Interface edits in a nanobody designed against a histidine phosphatase family protein

Target, a histidine phosphatase family protein (possibly a single domain) from Candidatus Uhrbacteria: MSKRTVYLVLVRHTQTDHNAEHRYSGAREDVPLNETGLEQARGLANTLGLLRLSFEPVWCSDLIRTQQVGRIIAGLVDRRLVLDPRLREVDIGQMGGLIKNEALARFPEPHFRTSSSDFDFTSIGGESRTQVVARLQACFDQILETYGAPDDENAVFVIVISHGTALRIMLEELGINPPVLHEQGGFQTICYSKEVDND

Starting nanobody (VHH): QVQLQESGGGLVQPGGSLRLSCAASGRIFDNYFASWFRQAPGKEREFVATAWIARNRTFYADSVQGRFTVSRDNAKNTVYLQMNSLKPEDTAVYYCAIINLNGGLSELVYWGQGTQVTVSS

The predicted pose of the binder on its target:
């Protein structure tokens, strides 16, 4: 039995107009970054360039707001961009596109809150927490299988660009509580490891 | 906010040694790189060395590998760059930086003001 390890640089996309308007986007509203968000993405890419790490391809949610960040970062660090829909934001179903106060009024039940430990949007066309964790873990496992090193000393870094709620719940599932990924454009670097059979 | 103060620069002969210090004050860092960069006149700032504090890992530019060592005194919140076997091409202003690995855009990178190192006969 040996351990496989990869370092994940988890990045939350930068500002969109929905963020500035306190409006839900979810997985169904494919909104782009606003001008502030583009400036933030360039600043983030410059900072990631300072790390001088041996990055593997940048993995990125396929929603436009994450693709825009991903293309800026991948261009600066001179790496390929891999798009993966498993990295999308939580699908909040019928709440997508609503101003947050309207959503709370129309969907008052606690399980329609992403802050709830047992959120479940399936009755309104979205995802449960369990479904989101499953797809994120499958994506993280594939990254580990593709790039993982047999020891920490040779572990490589993979930038993963995703969304606020998706990253938060995955960090919680990994036992990182509270997560420190606070604002659009923030990032958090974690060690992702699993024991694997000797092949 | 974080404030960084470098010290320990100066004039040294080729083959000599210096130890640079970077004292951090302000906010406590959980997961960060403590990095050294340098900039010679007319050139772009270049990476020298990094300590990844949370994982006790270090990384070095090829030009300094084996000659420079980065270390930390946890009690003093200070990072050191020990520079041995100095060459004239090491002459530069040396900057320390804290690169927050778990931060928002306003808290990503903090720079010191720099300290001059001159390697000359």
């Amino acid at each position: 039995m040996s351990k496989r390890t990869v370092y994940l640089v988890l990045v939350r996309h930068t500002q969109t107009d929905h963020n500035a308007e306190h409006r839900y986007s979810g997985a169904r509203e494919d909104v782009p970054l606003n001008e502030t968000g583009l400036e933030q993405a360039r600043g983030l890419a410059n900072t990631l360039g300072l790390l001088r790490l041996s990055f593997e391809p940048v993995w990125c949610s396929d929603l436009i707001r994450t693709q825009q960040v991903g293309r800026i970062i991948a261009g600066l660090v001179d790496r390929r961009l891999v798009l993966d829909p498993r990295l999308r934001e939580v699908d909040i179903g019928q709440m997508g596109g609503l101003i947050k106060n309207e959503a709370l009024a129309r969907f008052p039940e606690p399980h329609f809150r992403t802050s709830s430990s047992d959120f479940d949007f399936t009755s309104i066309g979205g995802e449960s927490r369990t479904q989101v964790v499953a797809r994120l873990q499958a994506c993280f496992d594939q990254i580990l299988e593709t790039y993982g090193a047999p020891d920490d000393e040779n572990a490589v870094f993979v930038i993963v660009i995703s969304h606020g709620t998706a990253l938060r719940i995955m960090l919680e599932e990994l036992g990182i509580n509270p997560p420190v990924l606070h604002e659009q454009g923030g990032f958090q670097t974690i060690c992702y490891s699993k024991e694997v059979d000797n092949d | 906010q974080v404030q960084l103060q470098e010290s320990g620069g100066g004039l040294v002969q080729p083959g000599g040694s210096l130890r640079l210090s970077c004292a951090a004050s302000g906010r406590i860092f959980d997961n960060y790189f403590a990095s050294w960069f340098r900039q010679a006149p007319g050139k772009e700032r270049e990476f020298v060395a990094t300590a990844w504090i949370a994982r006790n890992r270090t990384f070095y530019a090829d030009s300094v590998q084996g000659r420079f060592t980065v270390s930390r005194d946890n009690a003093k919140n200070t990072v050191y760059l020990q520079m041995n076997s100095l060459k004239p091409e090491d002459t530069a202003v040396y900057y320390c930086a804290i690169i927050n690995l778990n931060g928002g855009l306003s808290e990503l990178v903090y720079w010191g003001q720099g300290t001059q190192v001159t390697v000359s006969s």

The site comprised a helical face of the target (Q40, L44, T47, L50, L51), the following loop (R52, L53), neighbouring strands (Y7, F157, G185 to C191) and a patch around D152. In the starting binder, CDR3 lay against the helix and hydrogen-bonded to the strand backbone. CDR1 and CDR2 reached target L51, L53, Y7, F157 and D152, while the framework met target L50 and R52. Residues were numbered sequentially along each chain, not by an antibody scheme.

All structures and binding outcomes were computed, and none was measured. Each design was compared with the baseline, meaning the best binder up to that point, initially the starting nanobody.

Design 1. The variant with V to M at position 109 was set against the baseline, and its predicted binding was indistinguishable. In CDR3, V109 had touched target T47 and L50, whereas methionine reached only L50. The contact with T47 appeared dispensable, and the baseline was kept.

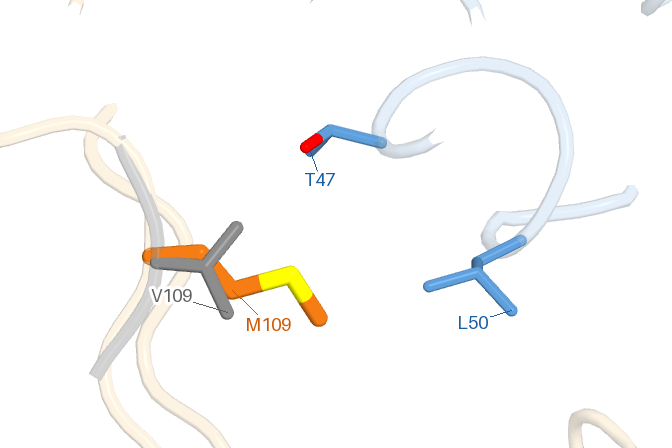
V to M at position 109 beside target T47 and L50, with the old side chain in gray, the new one in orange and target residues in blue. Dashes in these pictures mark polar contacts in a single prediction; the text goes by what most predictions agree on, which may be fewer bonds.

Design 2. After L to D at position 101, computed affinity was far lower than the baseline's. This CDR3 leucine had rested on target L51 and formed a main-chain hydrogen bond with target T189. The variant could not be placed reliably on the target, so its contacts were unknown. A negative charge was probably costly in such nonpolar surroundings.

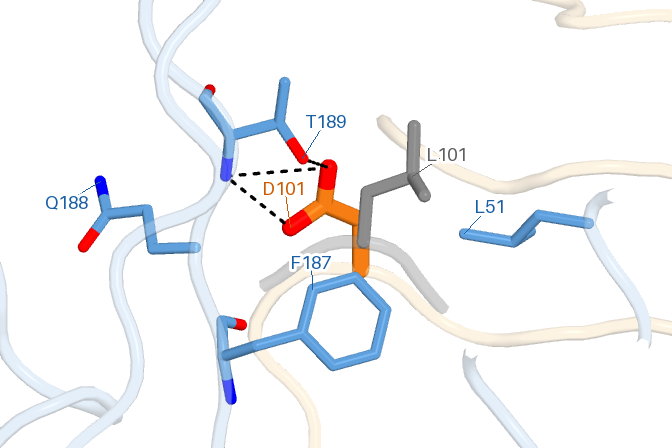
L to D at position 101, with target L51, F187, Q188 and T189.

Design 3. With L to W at position 101 and G to M at position 103, the binder was predicted to be inferior. Tryptophan added contacts with target L48 and F187 and still hydrogen-bonded to T189, though no longer backbone to backbone. Methionine only grazed target F187, losing the main-chain bond that glycine had made. The added bulk may have disturbed the pairing with the strand, but neither edit could be blamed individually.

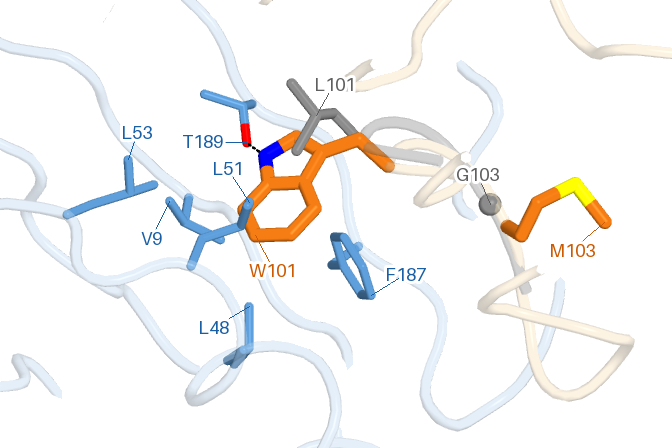
L to W at position 101 and G to M at position 103, with target L48, L51, F187 and T189.

Design 4. Set against the baseline, G to P at position 104 gave about the same modelled binding. Glycine had brushed target E183 and G186, and proline brushed only G186. CDR3 apparently tolerated a rigid residue at this lightly engaged position, but the edit was not retained.

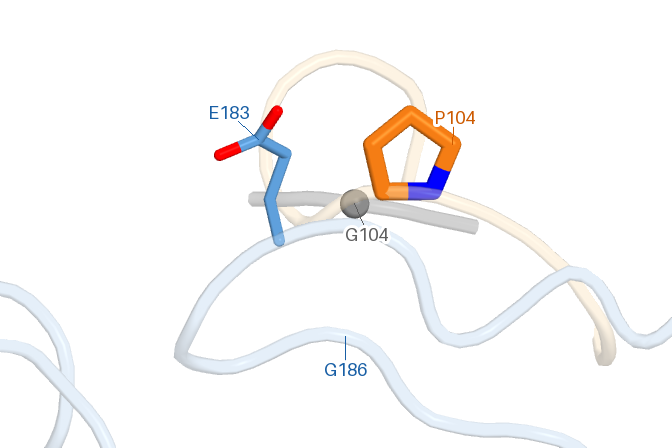
G to P at position 104, with target E183 and G186.

Design 5. For L to N at position 101 together with G to Y at position 103, expected affinity was essentially unchanged. Asparagine left target L51, lay against F187, Q188 and T189, and hydrogen-bonded to T189. Tyrosine made only glancing contacts and lacked the main-chain bond to target F187, while binder N31 and N102 lost their bonds to T189. The new bonds may have offset these losses. In this pairing, at least, position 101 accepted a neutral polar residue.

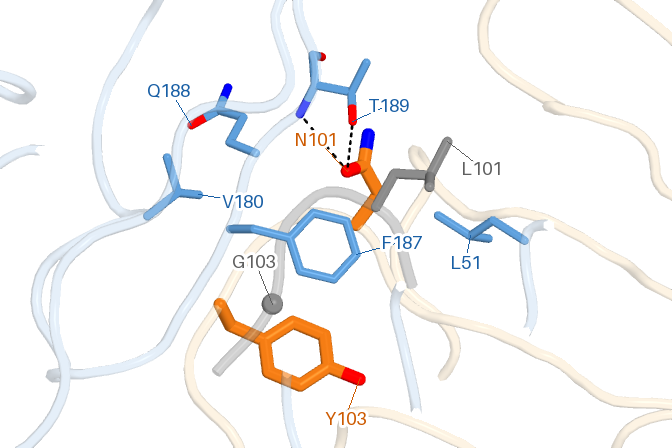
L to N at position 101 and G to Y at position 103, with target L51, V180, F187, Q188 and T189.

Design 6. With V to H at position 109 installed, the model indicated an equivalent binder. Histidine preserved valine's contacts with target T47 and L50 and added a hydrogen bond to T47, while binder L105 slipped off target L44. The extra bond brought no net benefit, and the baseline stood.

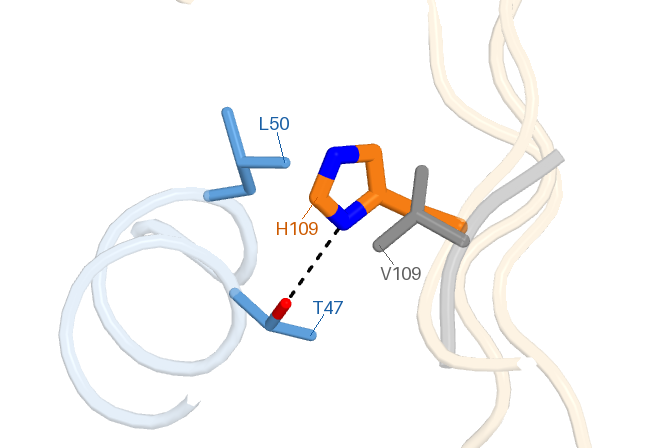
V to H at position 109, with target T47 and L50.

Design 7. The variant with G to A at position 103 was superior to the baseline in predicted binding. Alanine kept the main-chain hydrogen bond to target F187, and the only other change was that binder L105 left target L44, so the contacts did not explain the gain. A methyl group may have steadied the loop without crowding the strand. This design became the baseline.

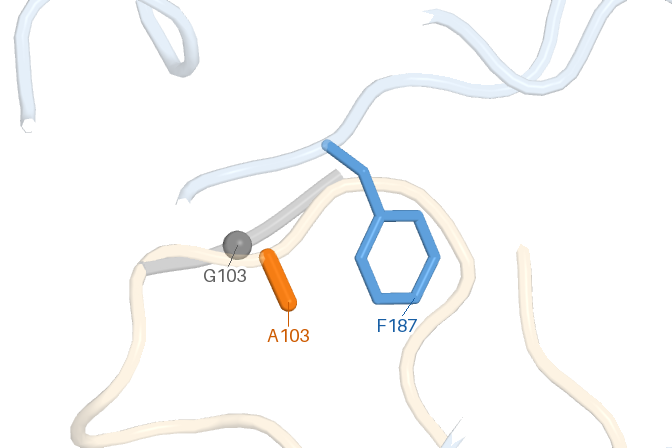
G to A at position 103, with target F187.

Design 8. With R to F at position 57 and N to G at position 102, computed affinity was lower. In CDR2, R57 had hydrogen-bonded to the backbone of target D152 and E153, whereas phenylalanine settled on L53 and F157. N102 had touched target V180 and Q188 and bonded to the T189 backbone; glycine bonded to F187 instead. Binder L101 also lost its bonds to T189. The new nonpolar contacts seemed not to repay the lost hydrogen bonds, although the two edits were not separated.

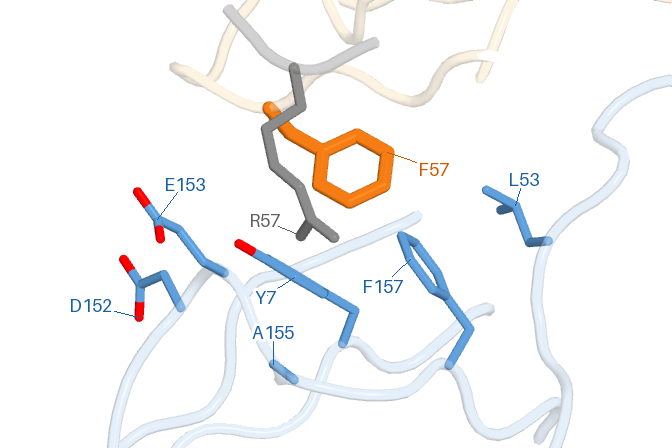
R to F at position 57, with target L53, D152, E153 and F157.

Design 9. With N to H at position 102 alone, the prediction was for an inferior binder. Histidine still lay against target V180 and Q188 but lacked the hydrogen bond to the T189 backbone, and binder L108 lost target L44. The asparagine amide probably had a reach and geometry that the ring could not reproduce.

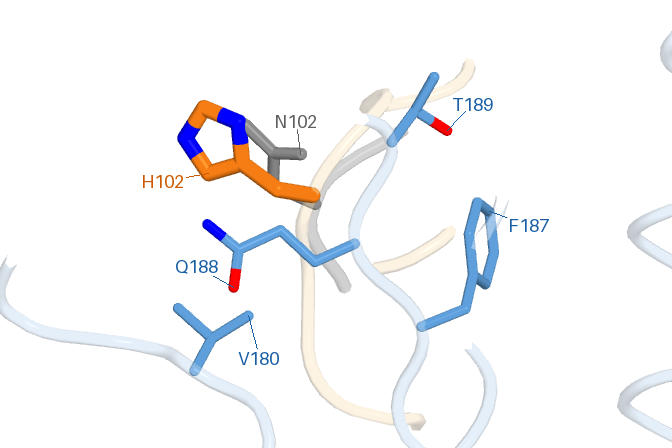
N to H at position 102, with target V180, Q188 and T189.

Design 10. When F to Y at position 33 was compared with the baseline, modelled binding was far poorer. This CDR1 phenylalanine had sat against target L51 and L53, and no dependable bound arrangement emerged for tyrosine. The added hydroxyl may have lacked room or a polar partner among the leucines.

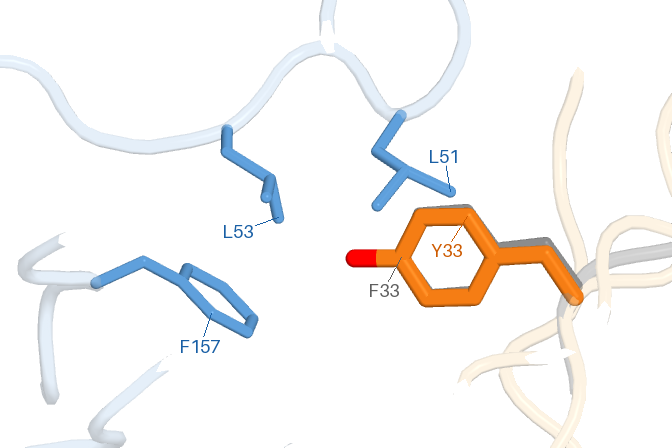
F to Y at position 33, with target L51, L53 and F157.

Design 11. For F to I at position 59, predicted affinity was higher than the baseline's. In that baseline, this CDR2 phenylalanine had no consistent target contact, and isoleucine only skimmed target L53. Binder R57 moved from target E153 to bond with the A155 backbone, and binder L105 regained target L44. The benefit was perhaps indirect, with a smaller side chain letting its neighbours settle. The edit joined A103 in the new baseline.

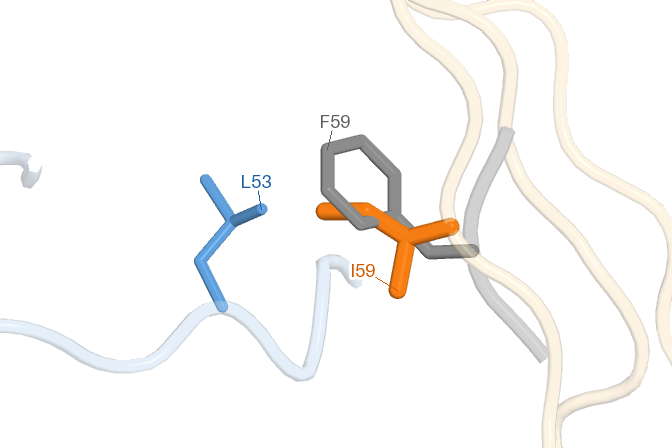
F to I at position 59, with target L53.

Design 12. With L to F at position 101 and N to R at position 102, the binder was computed to be far inferior. Both original residues had hydrogen-bonded to target T189. Phenylalanine merely rested against T189, and arginine against target V180. Losing these bonds without replacement was a likely cause, though each edit's share was unknown.

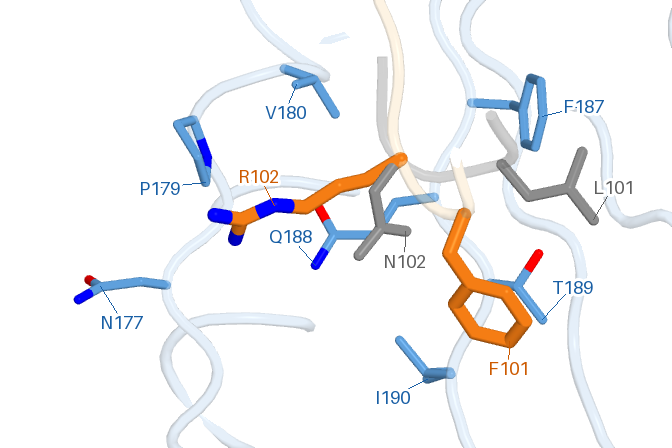
L to F at position 101 and N to R at position 102, with target V180, F187, Q188 and T189.

Design 13. The variant combining G to P at position 104 with L to T at position 108 surpassed the baseline in predicted binding. Proline remained peripheral, near target E183, G185 and G186. L108 had touched target L44, T47 and F187; threonine kept F187 and hydrogen-bonded to T47. Binder L101 gained target V9 and L48, suggesting that CDR3 had seated more closely. Proline alone had made little difference on an earlier baseline, which hinted at threonine or the combination, but threonine was never tested alone. Both edits were carried forward.

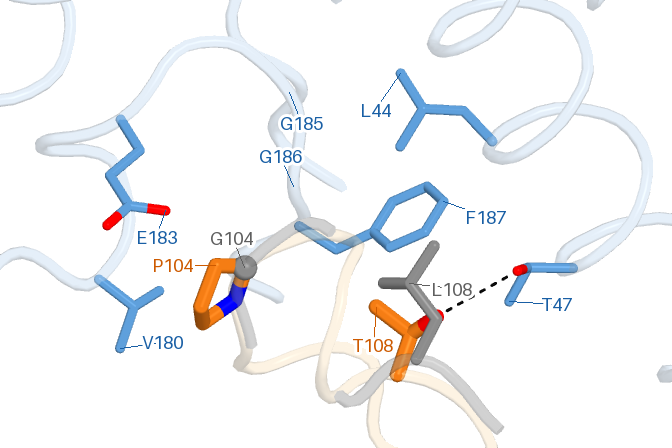
G to P at position 104 and L to T at position 108, with target L44, T47, G186 and F187.

Design 14. After V to L at position 109, expected affinity matched that of the baseline. Like methionine earlier, leucine touched target L50 but not T47. Binder T108 also lost its hydrogen bond to target T47, which suggested that this bond alone did not account for the preceding gain. Valine was kept.

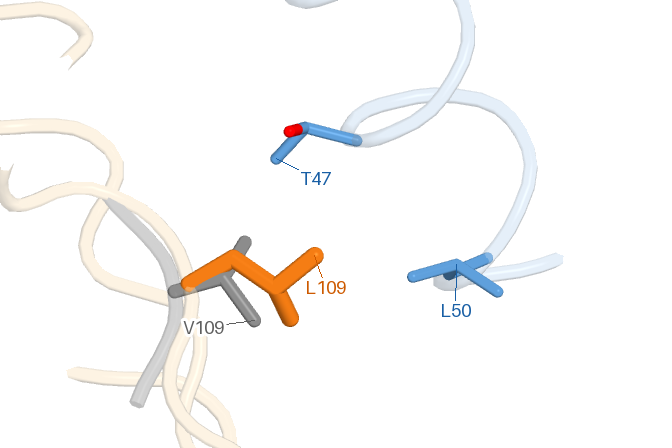
V to L at position 109, with target T47 and L50.

Design 15. With R to E at position 57 installed, the binder was predicted to be equivalent. Glutamate preserved a hydrogen bond to the backbone of target A155 and lay against N154 and A155. Binder R55 exchanged its salt bridge with target D152 for bonds to the backbone of D151 and E153. This polar patch seemed able to rearrange around either charge, and the baseline remained.

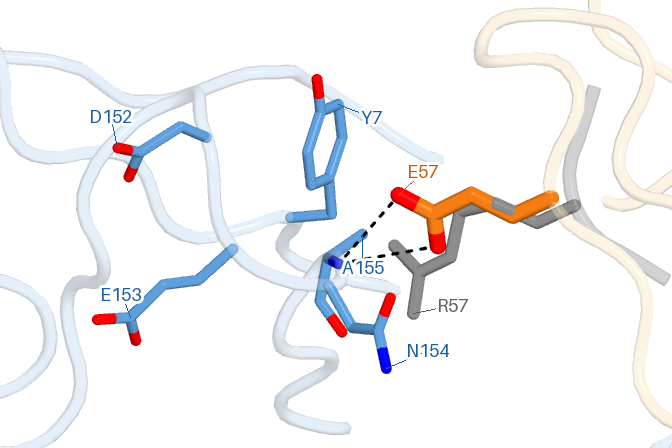
R to E at position 57, with target D152, E153, N154 and A155.

Design 16. Set against the baseline, I to L at position 99 gave far weaker modelled binding. Both isomers contacted target L50 and L51. Elsewhere, binder T108 gained contact with target T47, and binder R55 lost a hydrogen bond to target Y7. These small changes did not explain so large a drop. Isoleucine's branching near the backbone may have mattered for the fit at the base of CDR3.

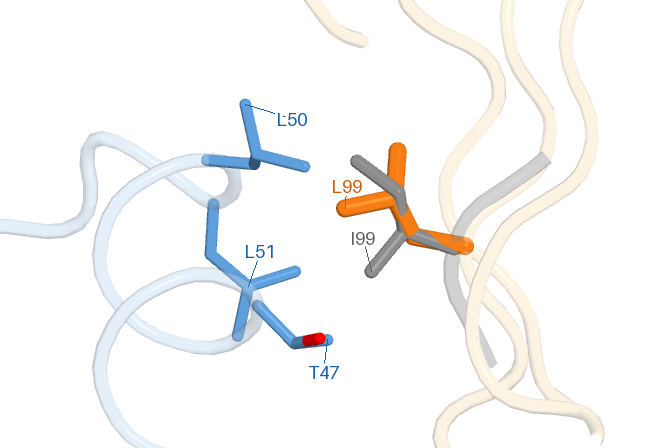
I to L at position 99, with target T47, L50 and L51.

Design 17. For L to T at position 105, computed affinity fell below the baseline's. This CDR3 leucine had spanned target Q40, G43 and L44. Threonine kept only L44 and added a hydrogen bond to the target G186 backbone, while binder R55 lost its salt bridge with target D152. The new bond apparently did not make up for reduced coverage of the helix.

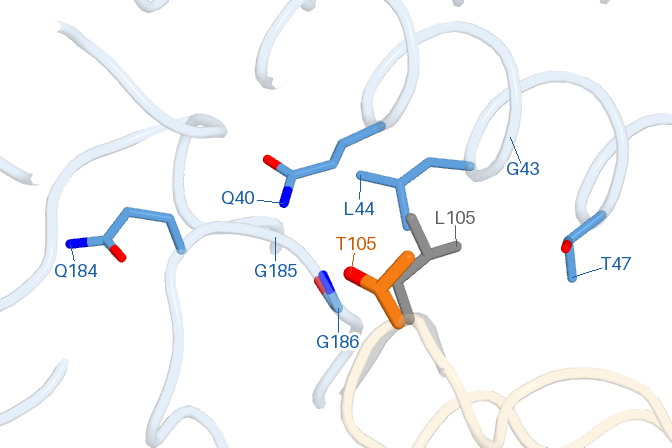
L to T at position 105, with target Q40, G43, L44 and G186.

Design 18. With A to P at position 103, the model indicated a far inferior binder. Proline, which has no backbone NH, touched target F187 but lacked alanine's main-chain bond to it. Binder L101 also withdrew from target V9 and L48, and binder R55 lost its bond to target Y7. Design 5 had forfeited the F187 bond without net cost, so distortion of the loop by the proline ring probably contributed as well.

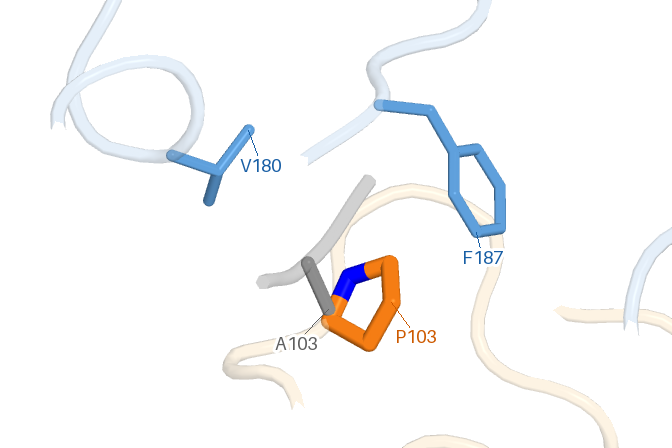
A to P at position 103, with target V180 and F187.

The best binder overall was design 13, carrying F to I at position 59, G to A at position 103, G to P at position 104 and L to T at position 108. Its predicted binding was far better than that of the starting nanobody, and its interface was modelled with confidence.

Final sequence: QVQLQESGGGLVQPGGSLRLSCAASGRIFDNYFASWFRQAPGKEREFVATAWIARNRTIYADSVQGRFTVSRDNAKNTVYLQMNSLKPEDTAVYYCAIINLNAPLSETVYWGQGTQVTVSS

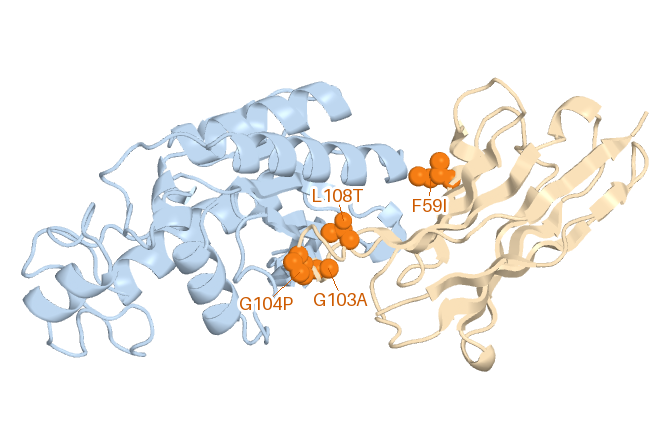
The whole final complex, with the target in pale blue, the binder in pale orange and side chains that differ from the start as orange spheres.

The predictions favored closely fitted nonpolar side chains on the target's leucine-rich surface: binder F33 against L51, L53 and F157, I99 against L50 and L51, L101 against V9, L48, L51 and F187, and L105 along Q40, G43 and L44. Binder F37, F47, W52, R55 and W111 also contacted the target but were never varied.

They also favored hydrogen bonding from CDR3 to the target strand at F187 and T189, through the backbone at binder positions 101 and 103 and an asparagine at 102. A small alanine was preferred at 103, isoleucine over phenylalanine at 59, and the pair of proline at 104 and threonine at 108. Position 109 accepted every side chain tried, and position 57 accepted either charge.

The edits to avoid, by these predictions, were tyrosine at 33, leucine at 99, aspartate at 101 and proline at 103, and less severely histidine at 102 and threonine at 105. Aromatic residues at 101 were disfavored too, though they were tried only alongside a second edit.